Researcher: The target is a bacterial acyltransferase, possibly one domain of it, and the binder is a 90-residue helical minibinder. Here are the two sequences we start from.
Target: MPVGFSAGRGASTYLGTMFDVGERGRVSLGNFALVHGARVICDSAVSIGDYALISWNVVLMDSYRVPAGVTERRALLERISGTSNRHLEWGVEARPISIGRNVWIGFDSCILPGVTIGEGSIVGARSVVVEDVDPYTVVAGNPARAIRVLDGNPGGAG
Starting binder: SMEKVILVYVDKPVDFVASVFPDEKLDELAEKMKEAAEKGNKKKFIELTKKYIKHLKKAVEEKMDDEELKQVMRDGIEELEFLLEELENQ

Modelled complex:
Amino acid sequence: MPVGFSAGRGASTYLGTMFDVGERGRVSLGNFALVHGARVICDSAVSIGDYALISWNVVLMDSYRVPAGVTERRALLERISGTSNRHLEWGVEARPISIGRNVWIGFDSCILPGVTIGEGSIVGARSVVVEDVDPYTVVAGNPARAIRVLDGNPGGAG
Amino acid sequence: SMEKVILVYVDKPVDFVASVFPDEKLDELAEKMKEAAEKGNKKKFIELTKKYIKHLKKAVEEKMDDEELKQVMRDGIEELEFLLEELENQ
């Protein structure tokens, strides 16, 4: 069990799922959440709600880790080439990710730092989510945008 | 277990399809798929899921006008086909 990881009743992770959790990172899986071959990069918090489905090759990253500035990036690369250190300071602020309950994230998608995906929403495959997603909304594309609002009552009229 | 994986995958795309694309044939197949999965009848589940995918593919291409939504549906079908292929190779 990696430090900073918790999973609810019935949560499952399948072959190929990788958790890269920094010293201060915390990852939580809700009850019956399924993570099927995703990569989770977490330096603050990544929470995955109950019954969420995270398909294969999805990347959840709460930090870019590598600074955008050329000078800082070069300095980082020189520093890490000389050491393997779990206390590595990345220099990029992490912004937590929250995946609501009943969310379905399609394969090959990427969820960027600070994103909240509201409950019941669907991220179409091969999408890059850069902004929050409202509940019961289908988003797709790179950058992902809303393409359909779903009925908040599963199974149709009820 | 593989049954739980299948149930989670089936429930989400089936609910999505029903909310976007009402179809009595697809609804009937979905119900039978859930029953087969609950009873552990893997062979029946695979057969029904293949029929479901076949009907869904036709409906998406013939009846839907929204190209962006069609592409989301095609990708979802690809996901189901991958899962089914994994299950058949057990």
How does the starting design sit on the target?

Modeller: Two binder helices do the work. On helix 1, V5 packs on the target's Y14, Y9 packs on L34 and L53 and hydrogen-bonds to H36, K12 and P13 reach W104, and F16 packs on I122. On helix 4, E68 forms a salt bridge with the target's R145, D75 and E78 pair with R126, E79 hydrogen-bonds to S55 and W104, and F82 packs on W56. So the site mixes greasy and aromatic patches with arginines. Everything here, structures and binding effects alike, is computed; nothing has been measured.

Researcher: The first candidate carries two changes on helix 1, D15N and V20L. What do the old residues touch?

Modeller: D15 has no steady target contact, and V20 only grazes the target's R148 and L150. The pair is predicted to be helpful, so N15 and L20 enter the parent sequence. L20 still just brushes R148, while nearby F16 now also packs on V138 and L69 on R148. Leucine's extra bulk may help settle this edge, but the two changes are not separated.

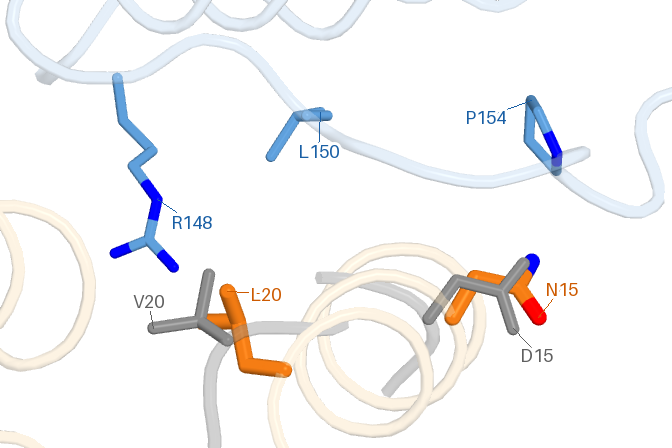
Close-up of V20L and D15N, with the old side chains gray, the new ones orange and the target's R148, L150 and P154 blue. These views use one predicted model apiece and draw its polar contacts as dashes; a bond that most other predictions lack is treated as absent in the text.

Researcher: Next, three changes at once: Y9P on helix 1, with E78N and E79P on helix 4. What is being replaced?

Modeller: In the parent sequence, Y9 hydrogen-bonds to the target's H36 and S55 and packs on L53 and W56. E78 holds R126 and packs on F107, and E79 hydrogen-bonds to S55, W104 and the backbone of F107. The candidate ranks far lower, and the parent sequence stays. The model finds no placement it trusts, so there are no new contacts to read. Proline fits poorly inside a helix, which may explain much of this, though the three changes can't be told apart.

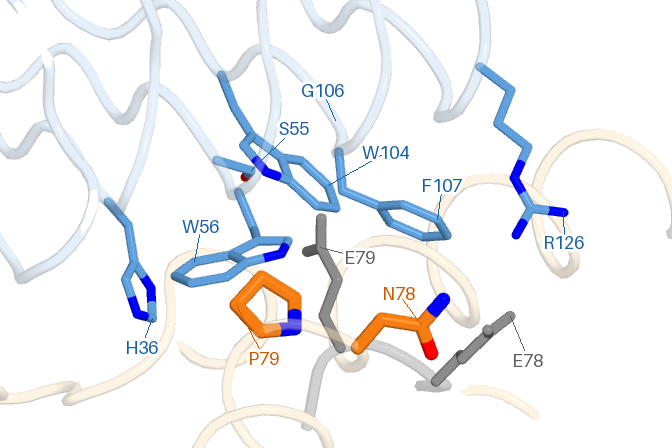
Close-up of E79P and E78N beside the target's H36, S55, W56, W104, G106, F107 and R126.

Researcher: What about D66V alone, in the loop just before helix 4?

Modeller: D66 does little in this parent sequence beyond a glancing touch on the target's I147. Even so, predicted affinity decreases sharply, and the change is dropped. V66 comes without a reliable pose. The old contact is too slight to explain so large a loss; all we can say is that a negative charge has gone.

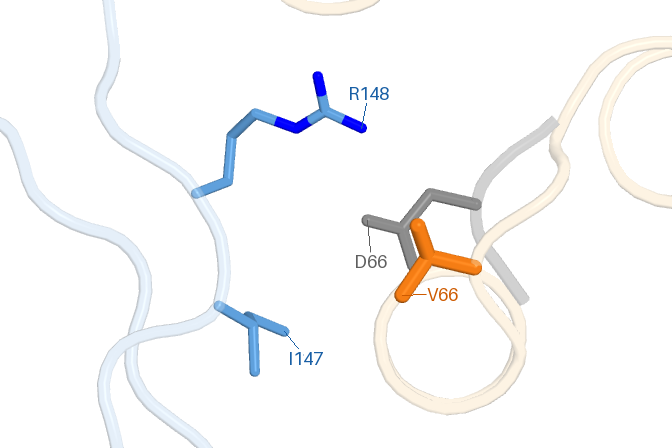
Close-up of D66V, with the target's I147 and R148 drawn.

Researcher: Now V8I on helix 1, together with G76E and L83Y on helix 4. Where do those sit?

Modeller: V8 packs on the target's L34 and L53, G76 lies at the margin of W104, and L83 packs on W56. Together the changes are predicted to be very damaging, so none is kept. The binding pose is no longer dependable. All three replacements are larger than the originals, so crowding is a possible reason, but nothing here shows which one matters.

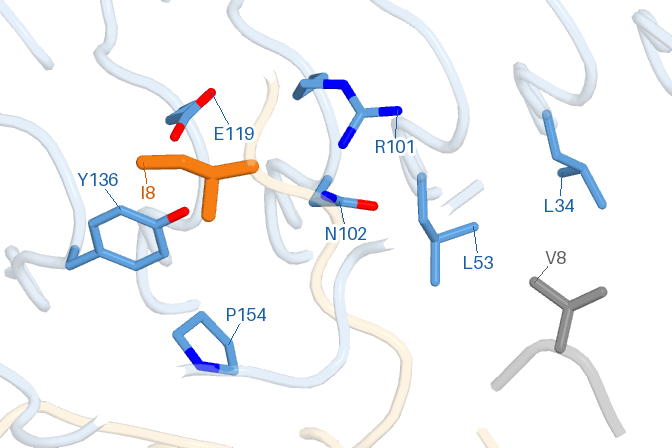
Close-up of V8I laid onto the earlier design's pose, with the target's L34, L53, R101, N102, E119, Y136 and P154.

Researcher: Y9K tests the tyrosine position by itself. Can a lysine stand in there?

Modeller: Y9 gives the parent sequence hydrogen bonds to the target's H36 and S55, plus packing on H36, L53, S55 and W56. Replacing it is predicted to be strongly harmful, and Y9 remains. K9 keeps its hydrogen bond and packing at H36 but loses the rest. Nearby, V8 lets go of L53, and L69 shifts from R148 to I147. The likely reason is that lysine has no aromatic ring to cover L53 and W56.

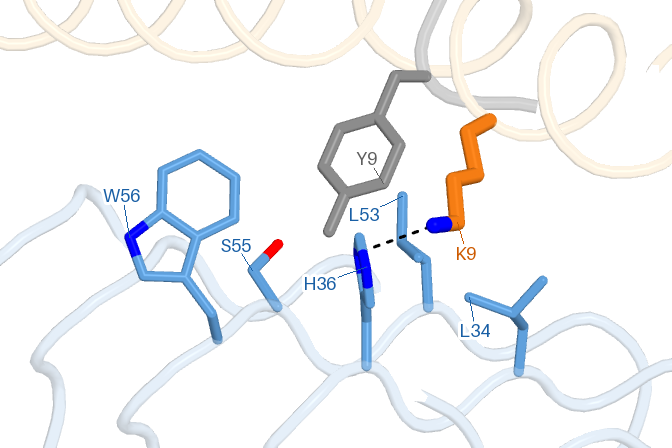
Close-up of Y9K against the target's L34, H36, L53, S55 and W56.

Researcher: On helix 4, L69F swaps one greasy side chain for a bigger one. What does the leucine hold?

Modeller: L69 packs on the target's R148. The phenylalanine candidate ranks lower, a clear drop though not a collapse, and the parent sequence is unchanged. F69 keeps R148 and adds V138, yet elsewhere Y9 loses its packing on H36, E78 its packing on F107, and E79 its hydrogen bond to W104. Perhaps the larger ring shifts the helices slightly, so that a local gain costs more at a distance.

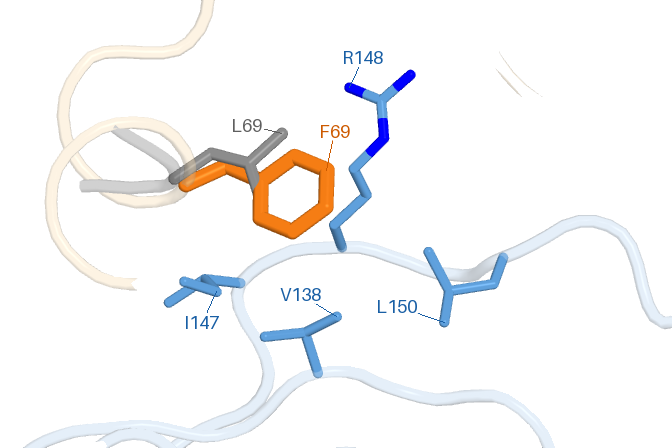
Close-up of L69F, with the target's V138, I147, R148 and L150.

Researcher: F16M trades an aromatic residue on helix 1 for a flexible one. What is F16 doing?

Modeller: It packs on the target's I122, V138 and L150. The change is predicted to be harmless, about level with the parent sequence, which keeps F16. M16 holds only I122, and Y9 loses its packing on H36, while S19 gains a hydrogen bond to the backbone of D151. Both side chains are hydrophobic, which probably suits this patch well enough.

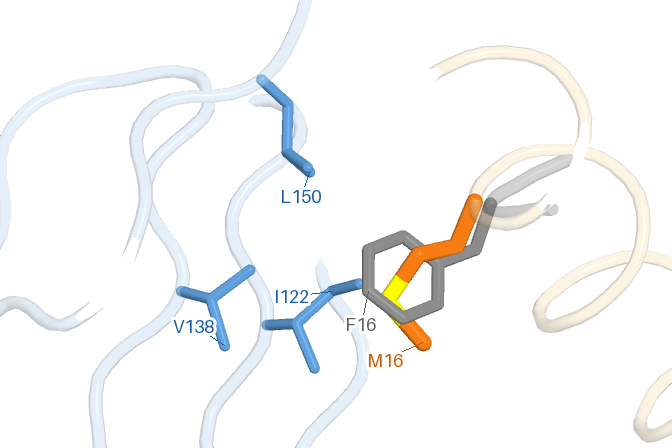
Close-up of F16M beside the target's I122, V138 and L150.

Researcher: E79K flips a charge in the middle of the helix 4 contact. What is at stake?

Modeller: E79 hydrogen-bonds to the target's S55, W104 and the backbone of F107, and packs on W56 and F107. With lysine there, predicted affinity decreases by a large margin, so E79 stays. The model offers no believable pose for K79. Since this is a lone change, the position itself is clearly sensitive; a longer, positive side chain is unlikely to replace that set of hydrogen bonds.

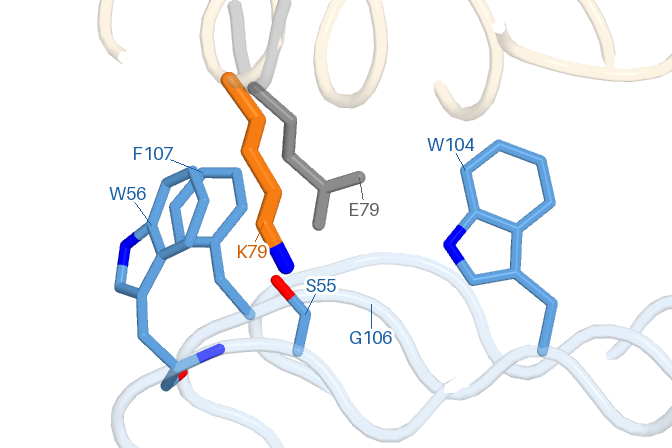
Close-up of E79K laid onto the earlier design's pose, with the target's S55, W56, W104, G106 and F107.

Researcher: Then L20F on helix 1 paired with E68V on helix 4. What do these two contribute?

Modeller: L20 barely meets the target's R148, whereas E68 forms a salt bridge with R145 and packs on I147. The pair is predicted to be severely harmful and is set aside. No pose is secure enough to give new contacts. Valine has no charge to offer R145, which is a plausible cause, but L20F could share the blame.

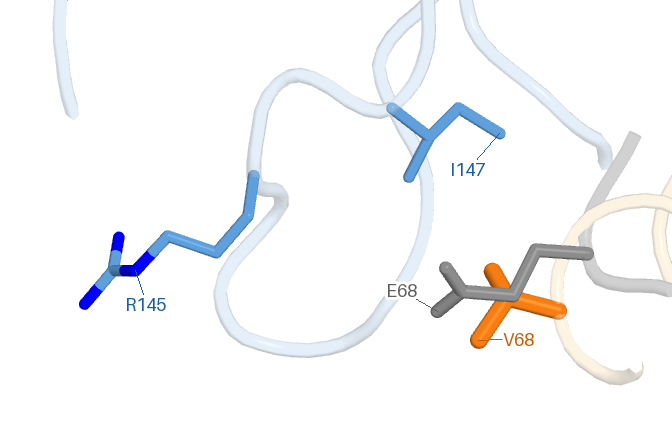
Close-up of E68V, with the target's R145 and I147 drawn.

Researcher: Three changes on helix 1 now: Y9I, K12M and L20K. What do they replace?

Modeller: Y9 has its hydrogen bonds to the target's H36 and S55 and its aromatic packing. K12 hydrogen-bonds to the backbone of Y51 and packs on L53 and W104, and L20 skims R148. This candidate ranks far lower and is not carried forward. Its interface can't be read with any confidence. Isoleucine can't make tyrosine's side-chain hydrogen bonds, and K20 would put a positive charge near R148; either could contribute.

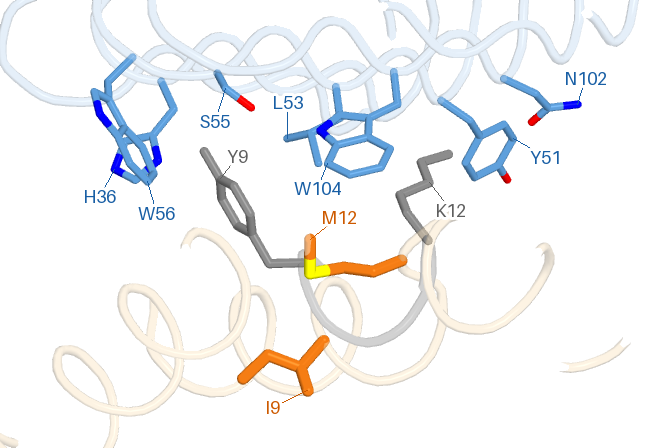
Close-up of K12M and Y9I near the target's H36, Y51, L53, S55, W56, N102 and W104.

Researcher: Next, K12G, P13I and N15D together. The last puts back the starting residue. What would we be giving up?

Modeller: On paper, K12's hydrogen bond to the target's Y51 backbone and its packing on L53 and W104. P13 packs on W104, and N15 has no steady contact. Yet the set is predicted to be advantageous, and G12, I13 and D15 join the parent sequence. G12 only grazes W104, I13 packs on it, and S19 now packs on L150. The contact list doesn't explain the gain. Trading proline for a residue that suits a helix may help, but the three changes are not isolated.

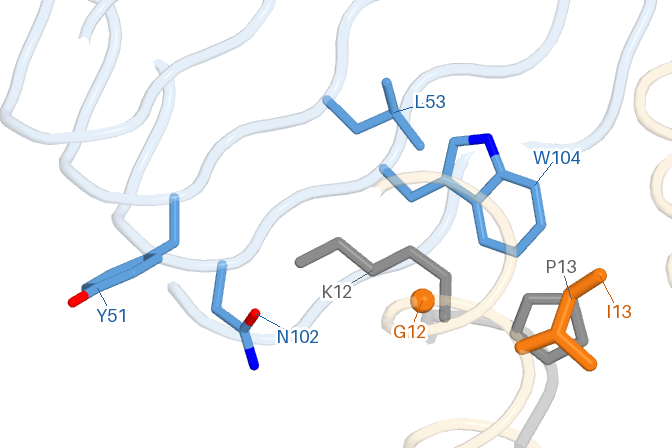
Close-up of K12G and P13I around the target's Y51, L53, N102 and W104.

Researcher: With that parent sequence, L69Q and E78D go in together on helix 4. What are their roles now?

Modeller: L69 packs on the target's V138 and R148; E78 packs on F107 and pairs with R126. The combination is predicted to be highly damaging, and both originals stay. There is no trustworthy pose. Glutamine is a polar swap on a greasy contact, and aspartate keeps the charge on a shorter side chain. Either might weaken the fit, and the result doesn't say which.

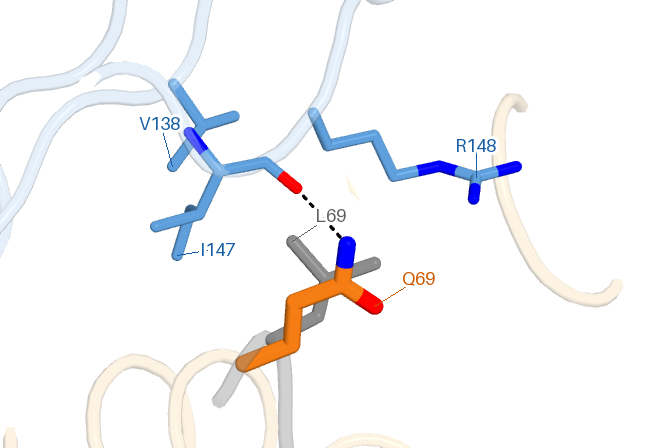
Close-up of L69Q, with the target's V138, I147 and R148.

Researcher: Y9L and L69Y, one on each helix: does moving the aromatic residue across work?

Modeller: Y9 hydrogen-bonds to the target's H36 and S55 and packs on L53, S55 and W56, while L69 covers V138 and R148. Predicted affinity falls steeply, so the parent sequence stands. The model can't place this candidate reliably. Leucine keeps position 9 greasy but drops the ring and the hydrogen bonds, a likely cost, though L69Y is tied up in the same result.

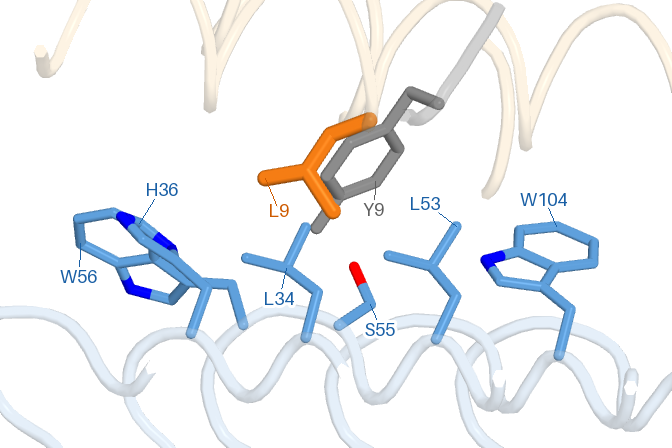
Close-up of Y9L beside the target's L34, H36, L53, S55, W56 and W104.

Researcher: Back to the loop, with D66R alone. Has D66 gained a role?

Modeller: Yes, it now forms a salt bridge with the target's R148. Reversing its charge is predicted to be strongly harmful, and D66 is retained. R66 instead hydrogen-bonds to the backbone of I147. E68 loses its salt bridge with R145, and Y9 trades packing on S55 and W56 for W104. S19 picks up a hydrogen bond to the D151 backbone and L20 packs on R148, without making up the loss. The simplest reading is that a positive residue is unwelcome beside the target's arginines.

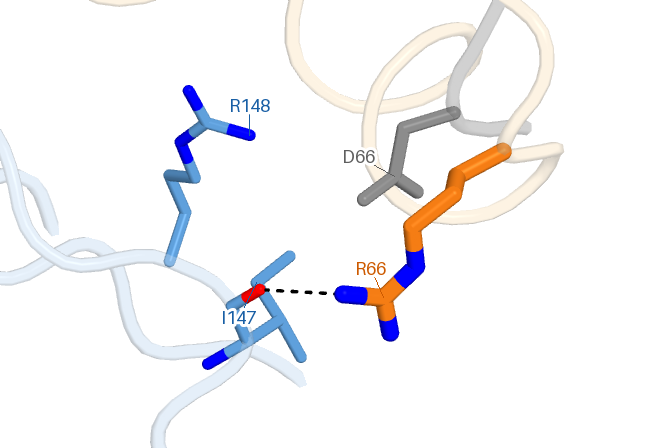
Close-up of D66R, with the target's I147 and R148.

Researcher: Y9E, D66H and L83F come as a set. What does each old residue hold?

Modeller: Y9 has its usual contacts with the target's H36, L53, S55 and W56, D66 pairs with R148, and L83 packs on H36 and W56. The set ranks far below the parent sequence and is discarded. No new contact can be trusted. Glutamate lacks an aromatic surface for L53 and W56, and histidine is a poor substitute for aspartate's firm negative charge, but the individual costs stay unknown.

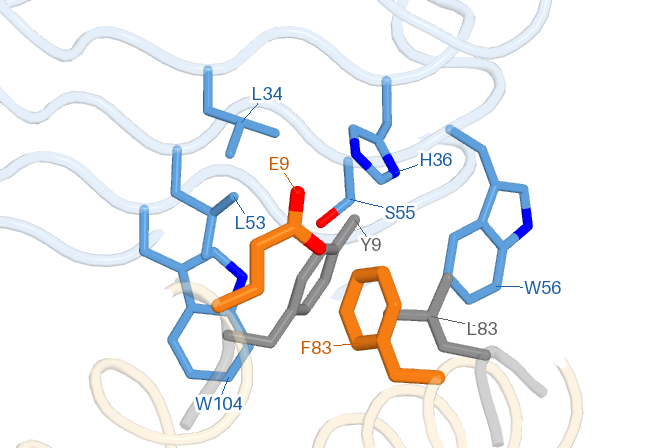
Close-up of Y9E and L83F, with the target's L34, H36, L53, S55, W56 and W104.

Researcher: And G12V with D75W and E78V, all more hydrophobic?

Modeller: G12 grazes the target's W104, D75 packs on A125, and E78 pairs with R126 while packing on F107. As a group the changes are predicted to be very harmful, and the parent sequence holds. Here the pose is readable, and it shows more packing: V12 on L53 and W104, W75 on F107, A125 and R126, and V78 on F107. M2 also reaches Y14 and F16 reaches W104. But E78's salt bridge is gone, V8 leaves L34 and L53, and Y9 loses its hydrogen bond to H36. Added greasy contact apparently doesn't pay for those losses.

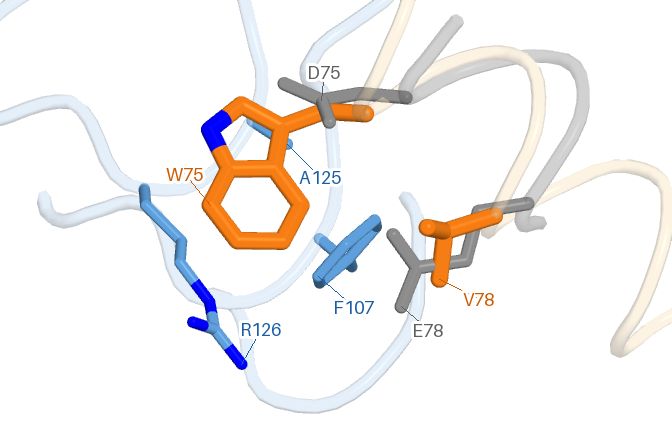
Close-up of D75W and E78V beside the target's F107, A125 and R126.

Researcher: A single change on helix 1, I13M. What does I13 rest on?

Modeller: The target's W104. The methionine candidate ranks higher, a plain gain, and M13 enters the parent sequence. M13 packs on W104 just as I13 does, so the contacts don't account for the improvement. Methionine's more flexible side chain may simply suit the flat aromatic surface better.

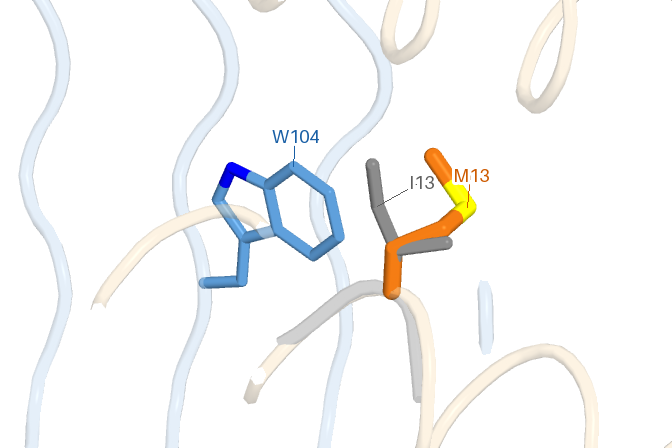
Close-up of I13M against the target's W104.

Researcher: Finally for helix 4, E68R by itself?

Modeller: E68 forms a salt bridge with the target's R145 and packs on I147. The reversal is predicted to be severely damaging, so E68 stays. R68 still packs on I147, L20 now packs on R148 and L69 on I147, but the salt bridge is lost. Most likely, arginine facing arginine repels.

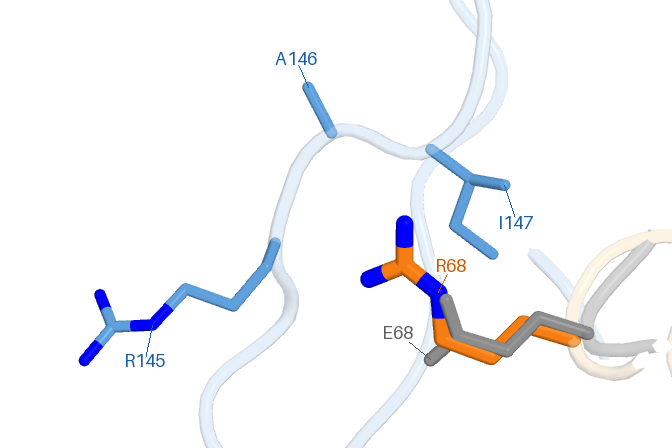
Close-up of E68R, with the target's R145, A146 and I147.

Researcher: So which sequence comes out best overall?

Modeller: The one carrying M13, which is predicted to bind far better than the starting design. It differs from it by K12G, P13M and V20L; position 15 is back to aspartate.
Best design: SMEKVILVYVDGMVDFVASLFPDEKLDELAEKMKEAAEKGNKKKFIELTKKYIKHLKKAVEEKMDDEELKQVMRDGIEELEFLLEELENQ

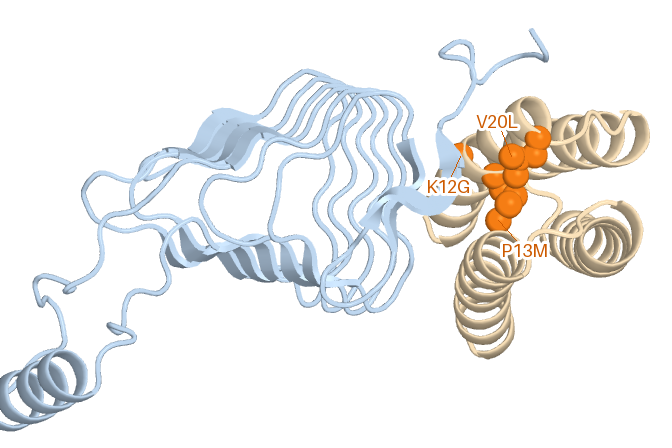
The whole final complex, target pale blue and binder pale orange, with the side chains that differ from the start as orange spheres.

Researcher: What does this target want from a binder?

Modeller: The predictions favor a tyrosine at position 9, where a ring and hydrogen-bonding ability meet the target's H36, L53, S55 and W56. Lysine alone fails there, and every group that replaces Y9 fails too.

They also favor negative charge facing the target's arginines: D66 toward R148, E68 toward R145 and E78 toward R126. Single charge reversals at 66 and 68 cost a great deal. E78 is only ever changed in company, so its own weight is less certain. E79 is best left as glutamate for its hydrogen bonds to S55 and W104.

Hydrophobic residues belong between these points. Position 13 wants one against W104, with methionine ahead of isoleucine. Position 69 favors leucine over the larger phenylalanine, while 16 accepts phenylalanine or methionine. V8 and L83 look worth keeping, though they are tested only in groups.

Glycine at 12 and leucine at 20 arrive in winning sets, so their separate value is open, and position 15 is unsettled. What to avoid is clearer: positive charge at 66, 68 or 79, and, more tentatively, proline within the contacting helices or extra greasy bulk bought by giving up a salt bridge.